# Mutating a minibinder against a DUF2508 protein

The target was a DUF2508 domain-containing protein from Bacillota.

Target sequence: MAKKCNGDRPKKDDKSILKEIEEAKEELQIAEKAFQWAKNEPEEIDAAIARLEAAMIRYNVLIRKAKDMGIKKEIWPQ

Starting minibinder: DREKKQKAALSSAKSAIIEASKNRSPAEAKALRDAVKTALDTANKQGVDEKLINRVKRLFNQYFENFELLID

The two are predicted to dock like this:
């Protein structure tokens, strides 16, 4: 079995990661609104923080992955 | 009353985090870190549940990490 150098194209799907980033940004915005509207009751704040933390982690992971792939931030969702 | 002070401290930290999510300049991120640290220290001294304080700390760390990723 021979290894070939594909000098033309990587197999990575840059559009897939950009779509995941857009979806993560939308969930983050929703979670931020839920946090903003949460009453100052312990259970409501705790649930809103947990949702917001998960959304931020996923968004940060995807941004980090996009940077590793060489994707410029001008083309990812803001 | 202590319970009112606890809720006010958490509300102040919550507002600071929300404002940071809207404004992502380096100067604003540093000011947010100081404000959240101060609010969480106050909440801890007033007996706010330590699990909730730790959740806010982790959330703030994620906002700060996001900010660092975006300035590069």
């Amino acid at each position: 079995m021979a290894k070939k150098c594909n000098g033309d194209r990587p197999k990575k799907d840059d559009k897939s990661i950009l779509k995941e980033i857009e979806e993560a940004k939308e969930e983050l915005q929703i979670a931020e609104k839920a946090f903003q509207w949460a009453k100052n009751e312990p259970e409501e704040i705790d649930a809103a923080i947990a949702r917001l933390e998960a959304a931020m982690i996923r968004y940060n992971v995807l941004i980090r992955k996009a940077k590793d792939m060489g994707i410029k931030k001008e083309i990812w969702p803001q | 009353d202590r319970e009112k002070k606890q809720k006010a401290a958490l509300s102040s930290a919550k507002s600071a985090i929300i404002e940071a999510s809207k404004n992502r300049s380096p100067a604003e991120a540093k000011a947010l870190r100081d404000a959240v640290k101060t609010a969480l220290d106050t909440a801890n001294k007033q007996g706010v549940d330590e699990k909730l304080i730790n959740r806010v700390k982790r959330l703030f760390n994620q906002y700060f990490e996001n900010f660092e990723l975006l300035i590069d």

All structures and outcomes here were computed predictions, so real binding may differ.

## Candidate 1: K7R+R55K+N66K

On binder helix 1, Lys7 grazed the target's Asn40. On helix 3, Arg55 formed a salt bridge with target Asp46, while Asn66 met target Met56, Tyr59 and Asn60.

Predicted affinity was higher, making this the best design so far. Arg7 lay against target Asn40 and Glu41, and Lys55 kept the bridge while adding target Ile49. Lys66 traded a hydrogen bond to target Asn60 for contact with Leu28, perhaps because its longer carbon chain suited that nonpolar patch.

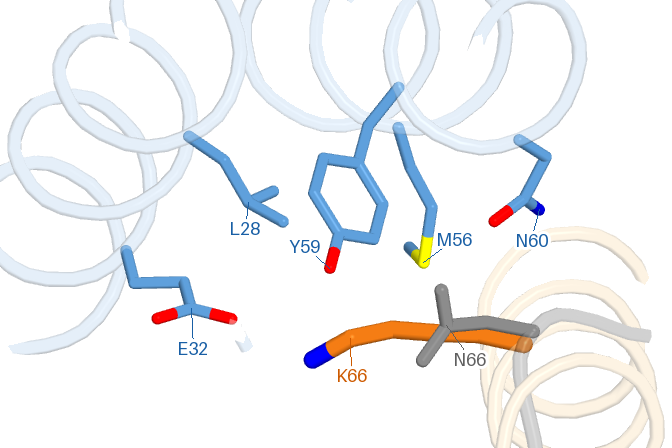
N66K, with the old side chain gray, the new one orange, and target residues including Leu28, Met56 and Tyr59 blue. In every panel, a dashed line is a polar contact in that particular model; the text follows the consensus of the predictions, so the two can differ.

## Candidate 2: I18P+Y63Q

Binder Ile18, on helix 1, rested on target Phe35 and Gln36. Tyr63, on helix 3, hydrogen-bonded to target Glu32 and touched Met56.

Predicted affinity was far lower, and no reliable binding arrangement emerged. Proline may have disrupted the helix, or glutamine may have lacked tyrosine's reach.

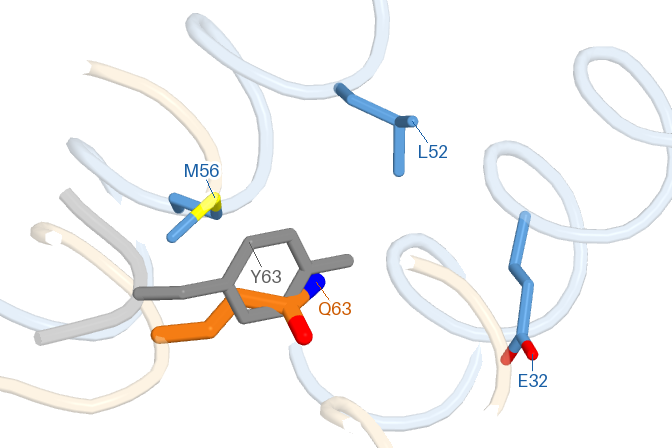
Y63Q beside target Glu32, Leu52 and Met56.

## Candidate 3: L10M+K66Q+L70E

Leu10, on binder helix 1, touched target Glu41 and Pro42. On helix 3, Lys66 covered the target's Leu28 patch, and Leu70's backbone hydrogen-bonded to target Lys73.

This candidate had much lower predicted affinity. It could not be placed with confidence, so the loss of nonpolar surface at binder positions 66 and 70 was only a possible cause.

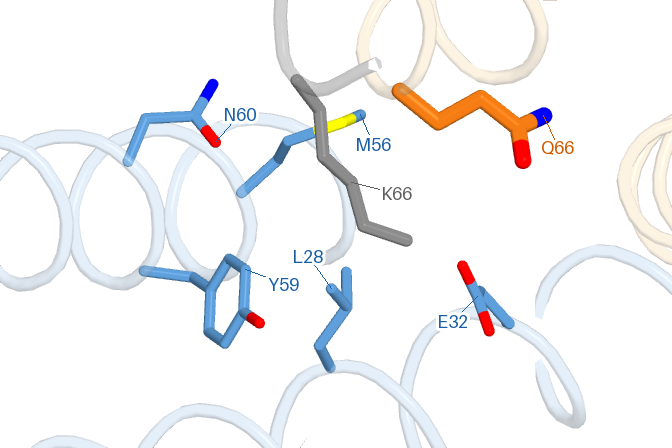
K66Q laid onto the earlier design's pose, near target Leu28, Met56 and Tyr59.

## Candidate 4: S11A+N54R+V56F

Binder Ser11, on helix 1, hydrogen-bonded to target Asn40. On helix 3, Asn54 had no lasting contact and Val56 touched target Ile49.

The mutations gave higher predicted affinity and were carried forward. Phe56 spanned target Phe35, Ile45 and Ile49, a hydrophobic cluster suited to a large ring. That was the likeliest benefit, since Ala11 lost the hydrogen bond and Arg54 found no steady partner.

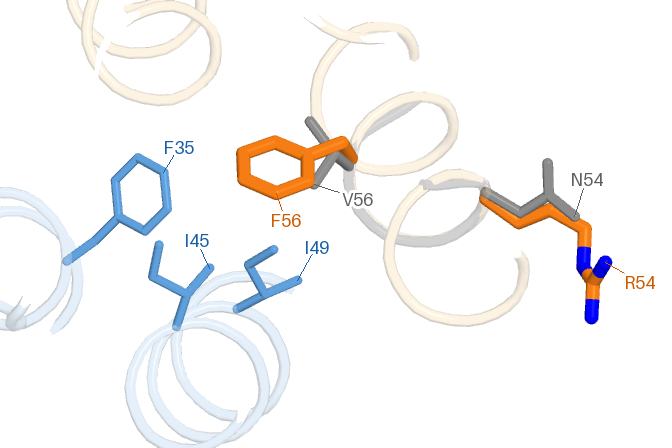
V56F and N54R, with target Phe35, Ile45 and Ile49.

## Candidate 5: Q62L+D72N

Gln62, on binder helix 3, lay against target Glu53 and Met56, while the terminal Asp72 brushed target Lys67 and Lys73.

With higher predicted affinity, this became the best design so far. Leu62 added contact with target Ile57 and hydrogen-bonded through its backbone to target Asn60. Asn72 stayed peripheral, so better hydrophobic packing seemed the more probable cause.

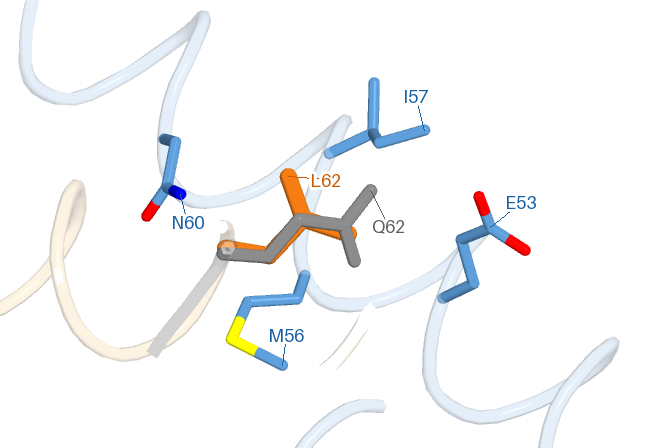
Q62L among target Glu53, Met56, Ile57 and Asn60.

## Candidate 6: K14E+L59F+I71V

Binder Lys14, on helix 1, hydrogen-bonded to target Asn40 and the backbone of Gln36 and Ala38. On helix 3, Leu59 sat among target Phe35, Ile49, Leu52 and Met56, and Ile71 grazed target Lys73.

Predicted affinity fell sharply. Val71 gained a backbone hydrogen bond to target Lys73, but Glu14 lost lysine's bonds, as expected of a carboxylate that cannot donate them. Phe59 left target Phe35 and Ile49, possibly because it was too bulky.

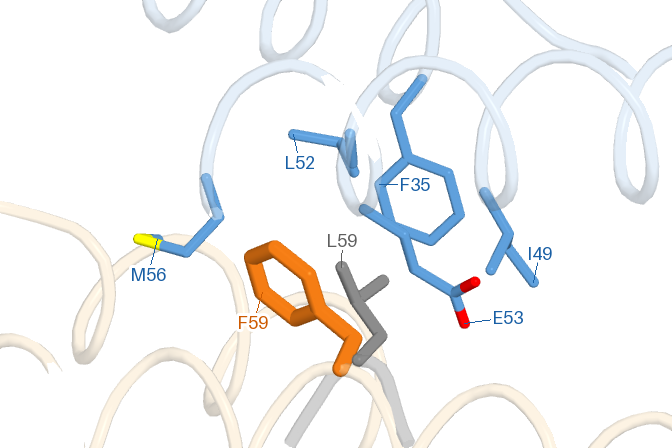
L59F with target Phe35, Ile49, Leu52 and Met56.

## Candidate 7: L59I+L62Y

Both binder leucines faced a largely hydrophobic surface, Leu59 around target Phe35 and Ile49, and Leu62 around target Met56 and Ile57.

The result was far lower predicted affinity. Ile59 no longer reached target Phe35, and Tyr62 left target Glu53 and Ile57. Shape apparently mattered here as well as hydrophobicity.

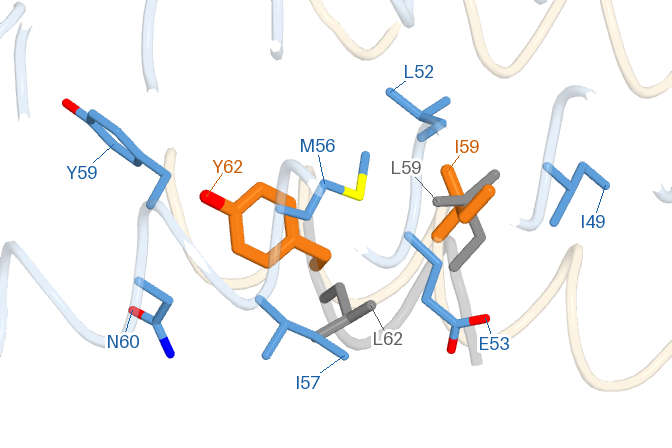
L59I and L62Y facing target Ile49, Leu52, Met56 and Ile57.

## Candidate 8: E65F+L70F

Glu65, on binder helix 3, touched target Asn60 and formed a salt bridge with Arg64. Binder Leu70 met target Lys73 and Trp76.

Predicted affinity dropped steeply. Neither phenylalanine held a steady contact, suggesting that the rings sacrificed a charge pair and existing packing for nothing in return.

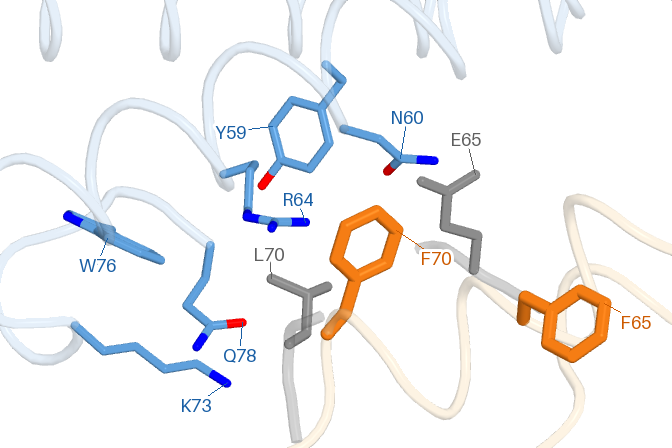
E65F and L70F near target Asn60, Arg64, Lys73 and Trp76.

## Candidate 9: L10W+Y63I+N72Q

Binder Leu10 nestled against target Asn40, Glu41, Pro42 and Ile45. The binder's Tyr63 hydrogen-bonded to target Glu32, and its Asn72 skimmed target Lys67.

Together these mutations lowered predicted affinity greatly. Trp10 retained only target Ile45, perhaps being too large for the neighboring loop, and Ile63 had no hydroxyl to offer target Glu32. Gln72 remained marginal.

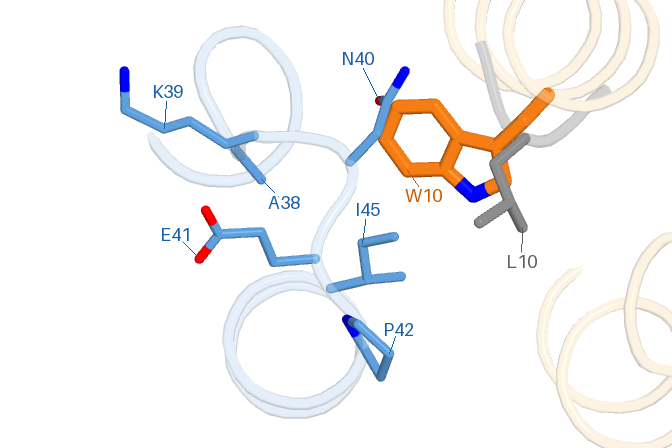
L10W beside target Asn40, Glu41, Pro42 and Ile45.

## Candidate 10: A11F+A31S+I71T

In the binder, Ala11 touched target Asn40, Ala31 on helix 2 had no steady target contact, and Ile71 brushed target Lys73.

Predicted affinity rose, and all three mutations were kept. The backbones of binder Phe11 and Arg7 now hydrogen-bonded to target Asn40, and Lys14 exchanged that partner for the backbone of target Phe35. Ser31 and Thr71 added no contacts, so helix 1 may simply have seated better.

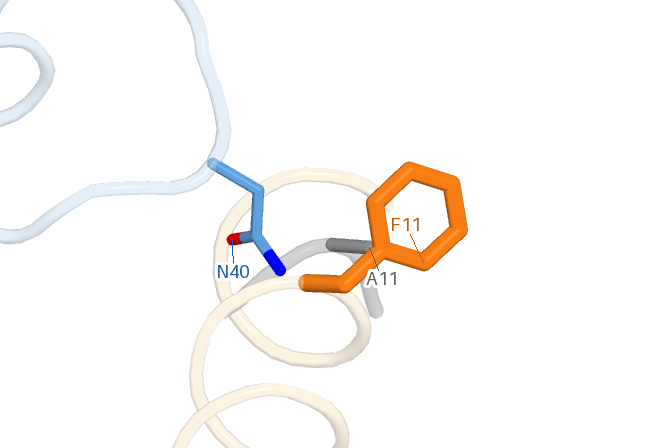
A11F next to target Asn40.

## Candidate 11: K14F+L62F+E65D

Binder Lys14 hydrogen-bonded to the target backbone at Phe35, Gln36 and Ala38. On helix 3, Leu62 covered target Met56 and Ile57, and Glu65 paired with target Arg64.

Predicted affinity was far lower, and the binder sat differently. Phe14 could not make lysine's bonds, the shorter Asp65 lost the salt bridge, and Phe62 left target Ile57. The rearrangement made blame hard to assign.

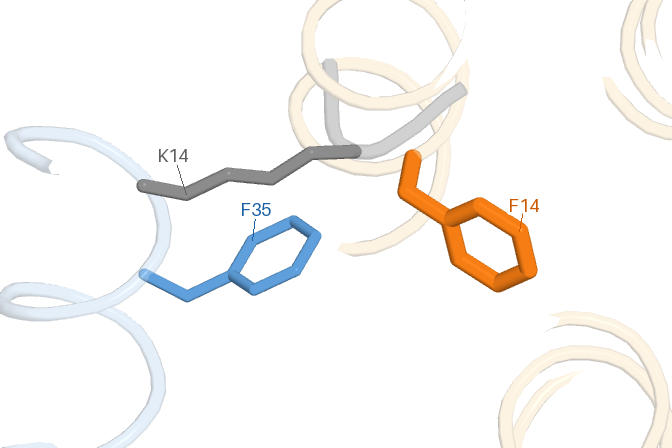
K14F near target Phe35, with the old binder laid onto the new pose.

## Candidate 12: F11A+I18G+N61D

The binder's Phe11 met target Asn40, its Ile18 touched target Phe35 and Gln36, and its Asn61, on helix 3, had no regular partner.

Predicted affinity was essentially unchanged, and the mutations were not kept. Ala11 and Gly18 made only faint contact, but binder Lys14 gained hydrogen bonds. Either those compensated or the two large side chains had contributed little.

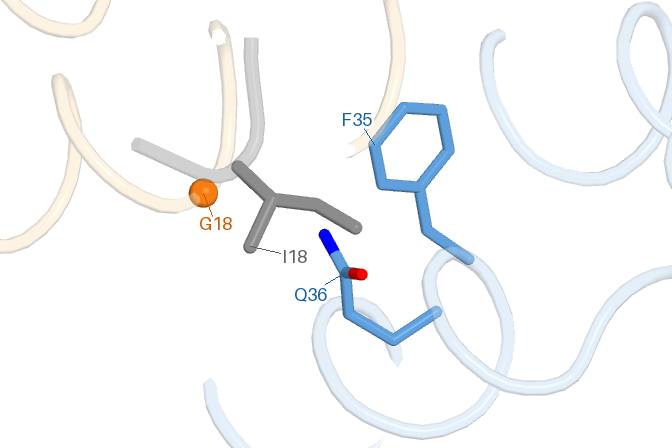
I18G beside target Phe35 and Gln36.

## Candidate 13: F11L+I17L+K55M

On binder helix 1, Phe11 contacted target Asn40 and Ile17 leaned on target Phe35. Binder Lys55 paired with target Asp46.

A large fall in predicted affinity followed. Both leucines kept their neighbors, although backbone hydrogen bonds to target Asn40 disappeared. Met55 added target Ala50 but, being uncharged, lost the salt bridge, a plausible part of the cost.

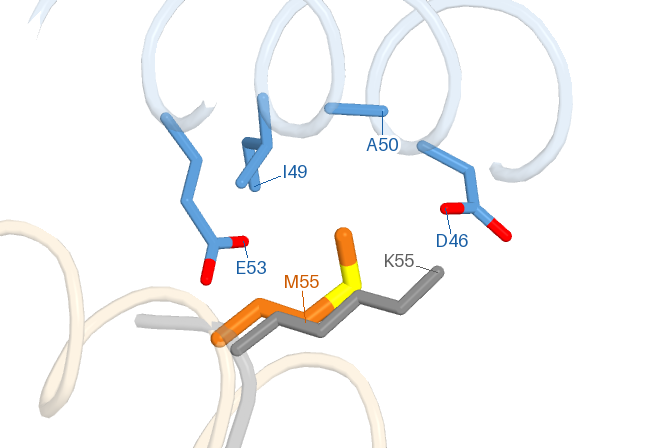
K55M with target Asp46, Ile49 and Ala50.

## Candidate 14: I17V+L62I+K66Y

Binder Ile17 touched target Phe35; Leu62 met target Glu53, Met56, Ile57 and Asn60; and Lys66 lay across target Leu28, Met56 and Tyr59.

Predicted affinity came out much lower. Val17 kept its contact, but Ile62 lost the backbone hydrogen bond to target Asn60, and Tyr66 missed target Leu28. Isoleucine's branching near the backbone may also have suited the helix less well.

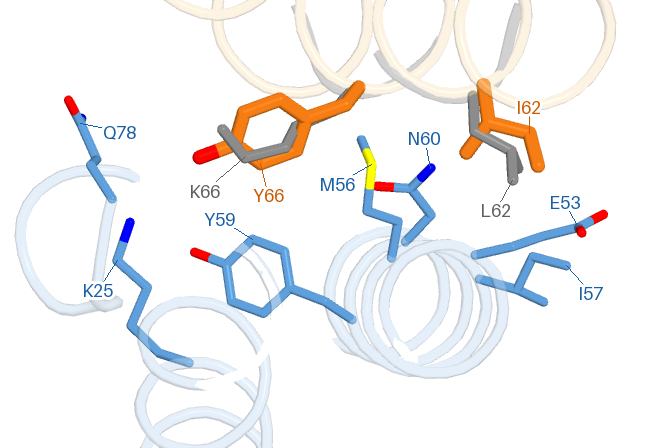
K66Y and L62I near target Met56, Ile57, Tyr59 and Asn60.

## Candidate 15: L10T+K14E

Binder Leu10 fitted against the target around Pro42, while Lys14 held the target backbone around Gln36.

This pair lowered predicted affinity. The smaller Thr10 made no stable contact, and Glu14 touched target Phe35 without hydrogen bonds. Both losses probably loosened helix 1.

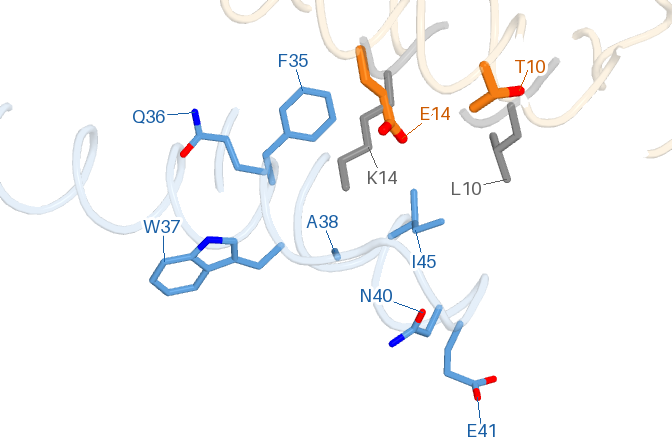
K14E and L10T with target Phe35, Gln36, Ala38 and Asn40.

## Candidate 16: R7Y+N72H

Binder Arg7 hydrogen-bonded to target Asn40 through both backbone and side chain, while Asn72 grazed target Lys67 and Lys73.

Predicted affinity was lower. Tyr7 kept only the bond from its own backbone, and binder Leu10 lost target Asn40 and Glu41. A new backbone hydrogen bond from His72 to target Lys67 apparently did not compensate.

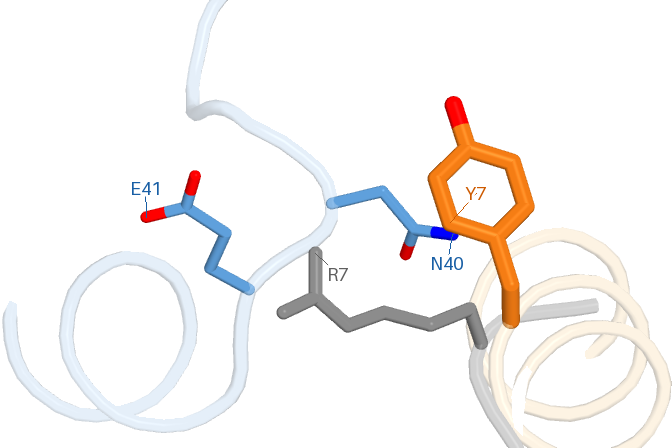
R7Y beside target Asn40 and Glu41.

## What this target wants from a binder

Candidate 10 was the best overall, with far higher predicted affinity than the start. It carried K7R+S11F+A31S+N54R+R55K+V56F+Q62L+N66K+I71T+D72N.

Final sequence: DREKKQRAALFSAKSAIIEASKNRSPAEAKSLRDAVKTALDTANKQGVDEKLIRKFKRLFNLYFEKFELLTN

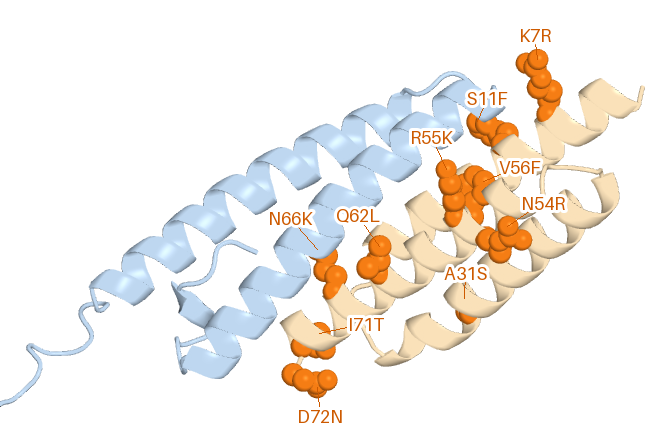
The final complex, with the target pale blue, the binder pale orange, and side chains that differ from the start as orange spheres.

Because mutations always came in groups, each position's preference remained an inference. On binder helix 3, the predictions favored a hydrophobic center of Phe56, Leu59 and Leu62 against target Phe35, Ile45, Ile49, Leu52, Met56 and Ile57. Around it they favored complementary partners: Lys55 for target Asp46, Tyr63 for target Glu32, Glu65 for target Arg64, and the long Lys66 for target Leu28. Binder Arg58 paired with target Glu53 but was never varied.

On binder helix 1, they favored long hydrogen-bond donors at positions 7 and 14 and a medium-sized hydrophobic residue at 10, holding the target from Phe35 to Ile45. Binder positions 11 and 18 tolerated small residues in one combination.

The predictions disfavored combinations that removed the binder's donors or salt bridges, put proline in helix 1, or replaced the leucines at 10, 59, 62 and 70, even with other hydrophobic residues.